The starting design is a 113-residue nanobody, modelled against a largely helical patch of a Fic/DOC family protein from Bacteroidota and resting on it mainly through CDR2.

Target sequence: MFVTTKDGCIEYVAATPFEVPSEMDKLYTDLEILLNTELTISETFFFASMIHLVFVKIHPWNDGNGRSGRLFEKWFLAQKLGNKAWFVQSEKYYYTQHETYYSNIRALGLEYQDLDYSKALSFLLMLPKSVT

Starting binder: DVQLQASGGGSVQAGGSLRLSCVASQNLSDATLLGWYRQVPGSQRERVALILPLFIYYAGSVEGRFTISRDNAKNSIYLQMNNLKPEDSAVYYCRAARNGDYWGQGTQVTVSS

Residues are numbered sequentially along each chain, without an antibody numbering scheme. All structures and binding effects described here are model predictions, and none is an experimental finding.

In CDR2, binder L52 lies against target D30, I33 and L34, and P53 against K26 and D30. Binder L54 meets target K26, L27 and V54, while F55 spreads across L27, D30, L34, F47, M50, I51 and V54. The backbones of both hydrogen-bond to target D30. Binder Y57 rests on target F46, F47 and E43, and hydrogen-bonds to E43. Outside this loop, framework R47 forms a salt bridge with target E43 and a hydrogen bond to the E38 backbone, and L33 of CDR1 touches target I33. Each trial mutates the current lead, initially this design, and is compared with it.

The first trial, L52Y, is predicted to be a large loss for binding. Leucine fits against target D30, I33 and L34, whereas the tyrosine variant cannot be placed reliably. A rigid ring with a polar tip may be too bulky so close to the helix.

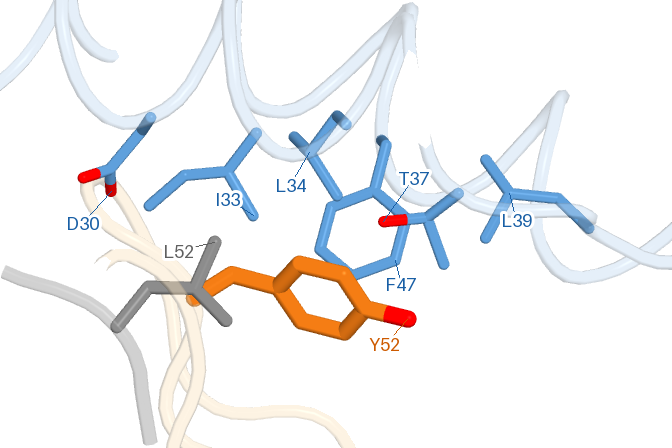
L52Y overlaid on the earlier pose near target D30, I33 and L34, with the old side chain gray, the new one orange and target residues blue. These views use one predicted model apiece and draw its polar contacts as dashes; only those that persist from model to model count as bonds in the text.

The P53W variant shows greatly reduced predicted binding. Proline sits against target K26 and D30, and with tryptophan the model finds no dependable arrangement. The large indole probably lacks room there.

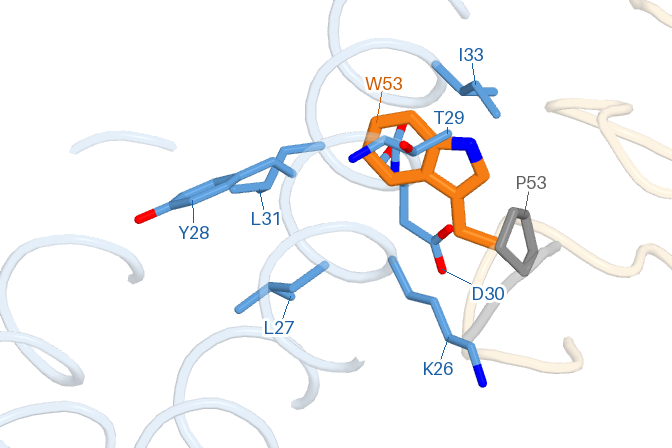
P53W overlaid on the earlier pose near target K26, T29 and D30.

Relative to the current lead, P53E makes a better predicted binder. Glutamate keeps the contacts with target K26 and D30 and adds a backbone hydrogen bond to D30. Unlike proline, it has an amide hydrogen to donate, and its charge may suit the nearby lysine, although no salt bridge appears. Binder T32 gains target T29 and I33, while L52 loses I33 and F55 loses its bond to D30. P53E is carried forward.

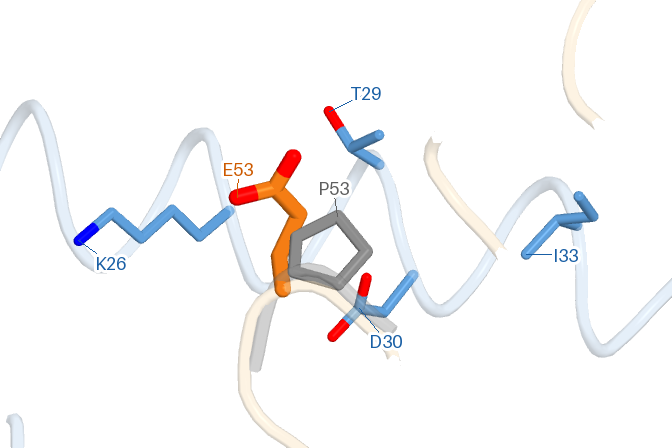
P53E beside target K26, T29, D30 and I33.

With Y57N in place, the binder is expected to fall far behind the current lead. Tyrosine covers target E43, F46 and F47 and hydrogen-bonds to E43, but asparagine retains only F46. The pose shifts: binder L52 reaches target F47, R47 loses its bond to the E38 backbone, and T32 leaves the target. Asparagine seems too short to serve both the aromatic surface and the carboxylate.

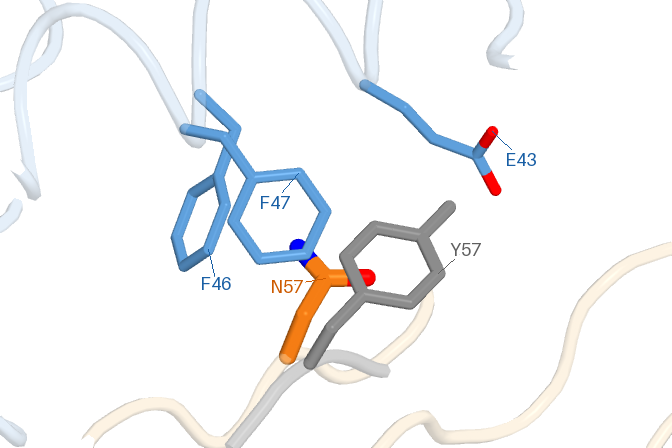
Y57N with target E43, F46 and F47.

A binder carrying L54F and F55Y greatly underperforms the current lead in predicted binding. The original pair covers the hydrophobic surface from target L27 to M50 and V54, and the new pair yields no trustworthy pose. Extra bulk at 54 or a buried hydroxyl at 55 could be responsible.

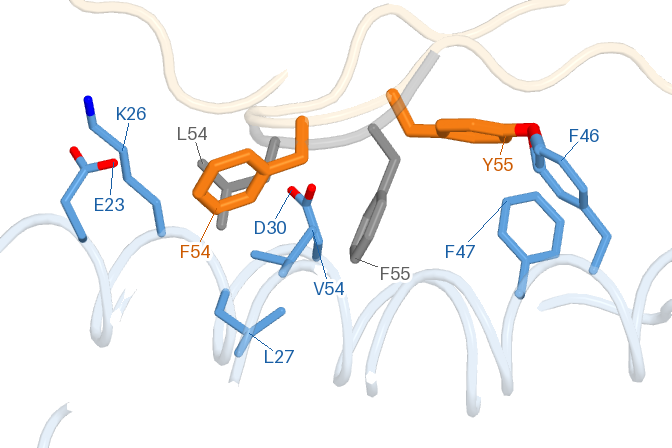
L54F and F55Y among target K26, L27, D30, F47 and V54.

The next variant combines L52K with R98L in CDR3, and is modelled as much the weaker binder. Its placement is uncertain. Binder R98 only grazes target I33, whereas L52 lies against D30 and L34, so a charge beside that nonpolar leucine is the likelier cause, though the trial does not isolate it.

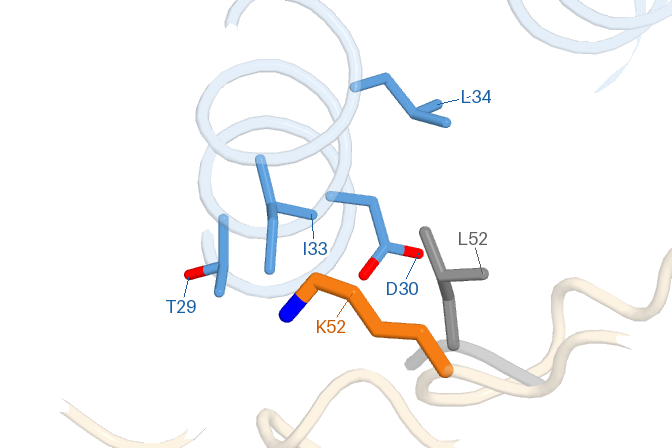
L52K overlaid on the earlier pose near target D30, I33 and L34.

Together, L50K and E53Y amount to a heavy predicted loss. Binder L50 lightly touches target F47, and E53 engages K26 and D30, but the variant has no reliable pose. Tyrosine may repeat the difficulty of tryptophan at 53, and lysine is a poor partner for a hydrophobic patch.

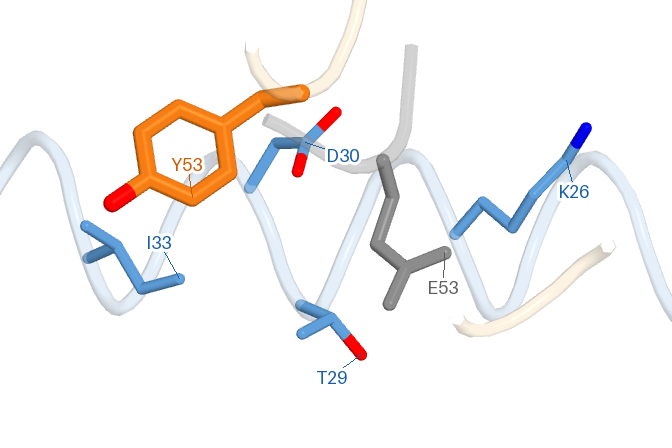
E53Y near target K26, T29, D30 and I33.

The variant with F55L and R98N shows essentially unchanged predicted binding. Leucine keeps target D30, F47 and M50 and restores the backbone bond to D30, but gives up L27, L34, I51 and V54. Asparagine at 98 makes no lasting contact. Binder L52 gains target I33 and L54 gains E23, while T32 disengages and E53 loses its packing against D30. The broad reach of phenylalanine appears dispensable, and neither mutation is kept.

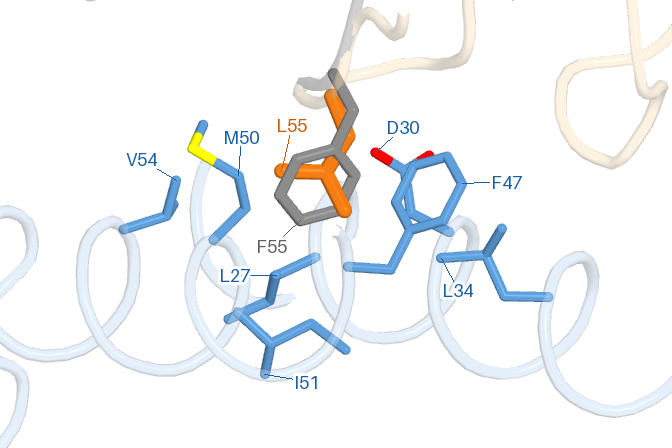
F55L among target L27, D30, L34, F47, M50, I51 and V54.

Introducing T32L and I56L gives an equivalent binder in the model. Leucine at 32 in CDR1 meets the same target T29 and I33 as threonine, and position 56 still only brushes F46. Binder L52 gains target I33 as L33 loses it, and F55 recovers its bond to D30. These peripheral changes seem merely to redistribute contacts, so the lead stands.

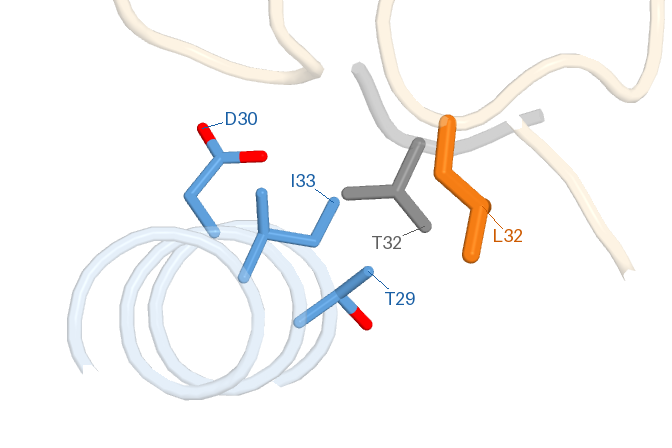
T32L beside target T29, D30 and I33.

With R98Y, the current lead is expected to be matched as a binder. Arginine's faint contact with target I33 disappears, and tyrosine finds no stable replacement. Binder E53 gains target T29 and T32 loses I33. Position 98 apparently lies too far out to matter much, and the mutation is dropped.

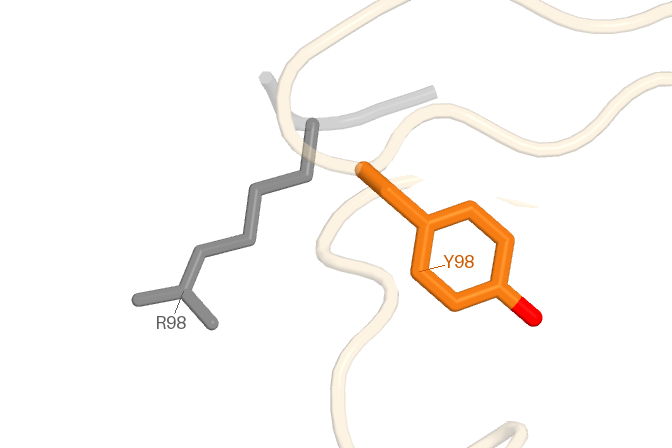
R98Y, with the old binder overlaid on the new pose and no target residue close enough to draw.

A binder carrying D30S in CDR1 and F55I outperforms the current lead in predicted binding. The binder's own D30 has no stable contact, and serine just reaches target T29 and I33. Isoleucine packs only against target F47 and M50, but regains the backbone bond to target D30. Binder L52, E53 and L54 gain target I33, T29 and V54 respectively, while T32 disengages and E53 stops packing against D30. A compact residue at 55 may let the loop settle, or removing an aspartate may ease repulsion from an acidic surface. Neither mutation can be credited alone, and both are carried forward.

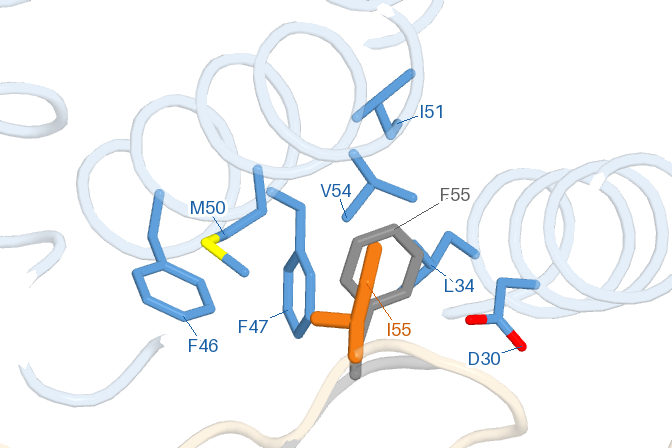
F55I near target D30, F47 and M50.

The variant built next, with L54N and I56P, is computed to be by far the weaker binder. Leucine spans target K26, L27 and V54, isoleucine skims F46, and their replacements leave the pose unresolved. Asparagine removes hydrophobic surface, while proline may distort the backbone that bonds to target D30.

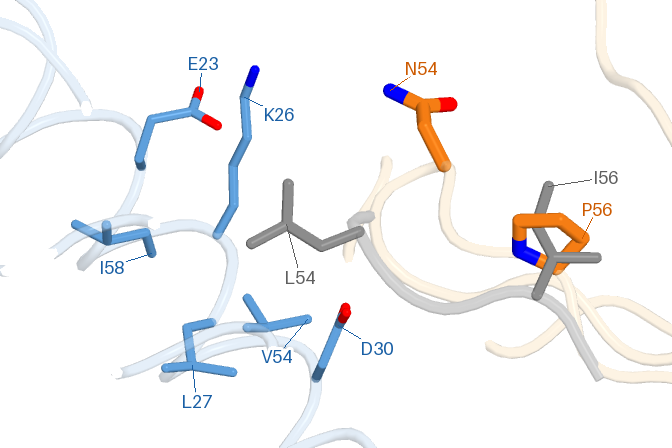
L54N and I56P overlaid on the earlier pose near target K26, L27, D30 and V54.

Pairing L52Q with E53K brings a large predicted loss. Glutamine keeps target D30 and L34 and adds a hydrogen bond to the D30 backbone, but loses I33. Lysine keeps target T29 and its own backbone bond to D30, but leaves K26. Repulsion between the lysines and poorer nonpolar packing at 52 are both plausible, and the added bond evidently does not compensate.

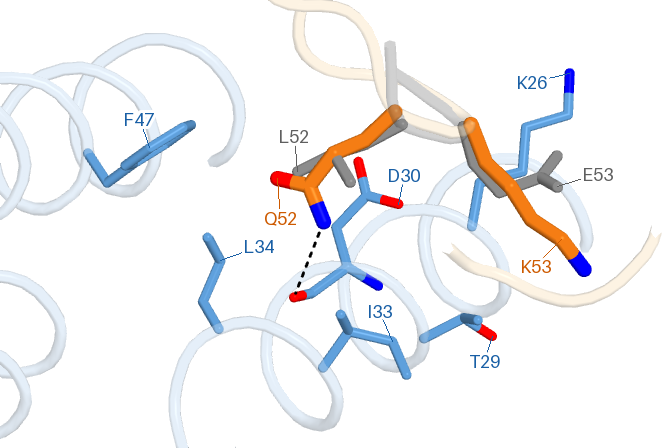
L52Q and E53K with target K26, T29, D30, I33 and L34.

The E53F variant shows sharply reduced predicted binding. Glutamate lies against target K26 and T29 and bonds to D30, whereas phenylalanine gives no credible placement. It could donate the same backbone hydrogen, so, as with tryptophan, the aromatic side chain is the probable obstacle.

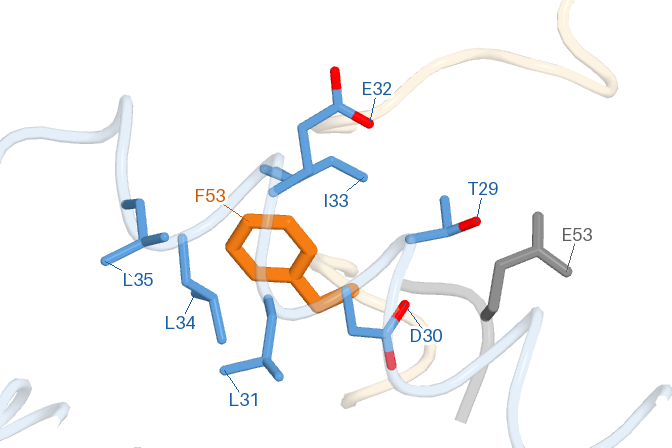
E53F overlaid on the earlier pose near target T29, D30 and I33.

Relative to the current lead, L50V with I56V makes a comparable predicted binder. The shorter residue at 50 loses target F47, and 56 remains at the edge of F46. Binder T32 picks up target T29, and L54 picks up E23. Trimming these flanking side chains seems to cost little, but neither mutation is retained.

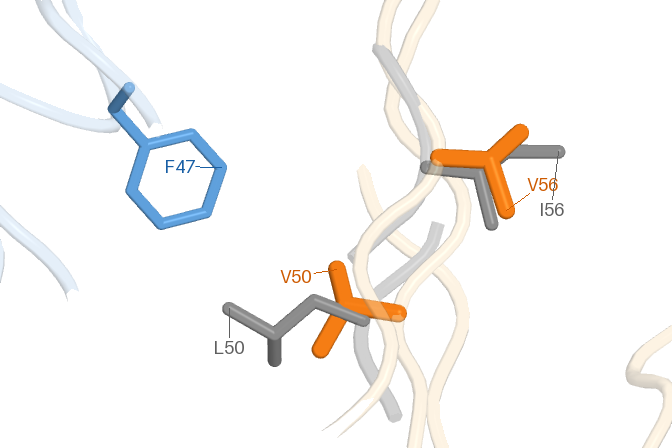
L50V and I56V near target F47.

With L33S and R95K, the binder is again expected to match the current lead, which stays in place. Serine reduces the contact with target I33 to a slight touch, and neither basic residue at 95 in CDR3 engages steadily. Binder T32 gains target T29 and L54 gains E23, while L50 loses F47. The packing by binder L33 thus appears secondary.

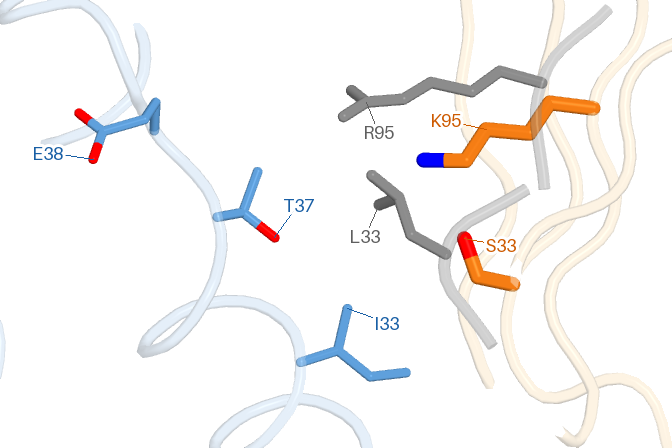
L33S and R95K near target I33, T37 and E38.

A binder carrying L52I and L54H falls well short of the current lead in predicted binding. The leucines cover target D30, I33 and L34 on one side and K26, L27 and V54 on the other, and the variant cannot be positioned with confidence. Histidine's polarity or isoleucine's branching near the backbone may be at fault, but the contacts cannot say which.

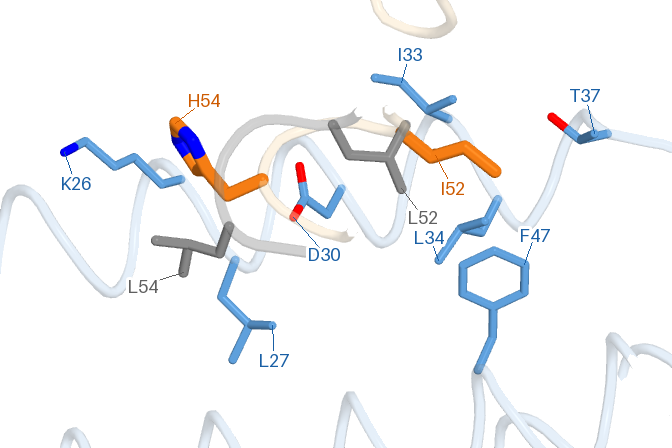
L52I and L54H overlaid on the earlier pose near target K26, L27, D30, I33 and L34.

The best design overall carries D30S, P53E and F55I. It has a confidently modelled interface and is predicted to bind far better than the starting design.

Final binder: DVQLQASGGGSVQAGGSLRLSCVASQNLSSATLLGWYRQVPGSQRERVALILELIIYYAGSVEGRFTISRDNAKNSIYLQMNNLKPEDSAVYYCRAARNGDYWGQGTQVTVSS

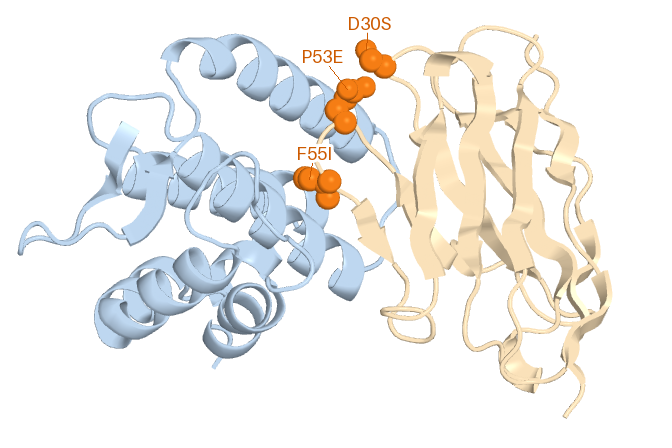
The final complex, with the target pale blue, the binder pale orange and the side chains that differ from the start as orange spheres.

The predictions favor a binder whose CDR2 carries the interface, with the backbone of positions 53 to 55 hydrogen-bonded to target D30. They favor leucine at 52 against target I33 and L34, and at 54 against L27 and V54. Every variant replacing either fares much worse, although only L52Y is tested alone. Position 53 does best with glutamate beside target K26. Position 55 suits a hydrophobic residue against target F47 and M50, with isoleucine, accompanied by serine at binder position 30, doing best. Tyrosine at 57 joins target F46 and F47 to E43, which also pairs with binder R47, a residue never varied. Binder positions 32, 33, 50, 56, 95 and 98 tolerate some substitutions without evident gain. The predictions disfavor aromatic rings at 52 and 53 and a short polar residue at 57. Less certainly, since these come in pairs, they disfavor polar or charged residues at 52 and 54, phenylalanine at 54, lysine at 50 or 53, tyrosine at 55 and proline at 56.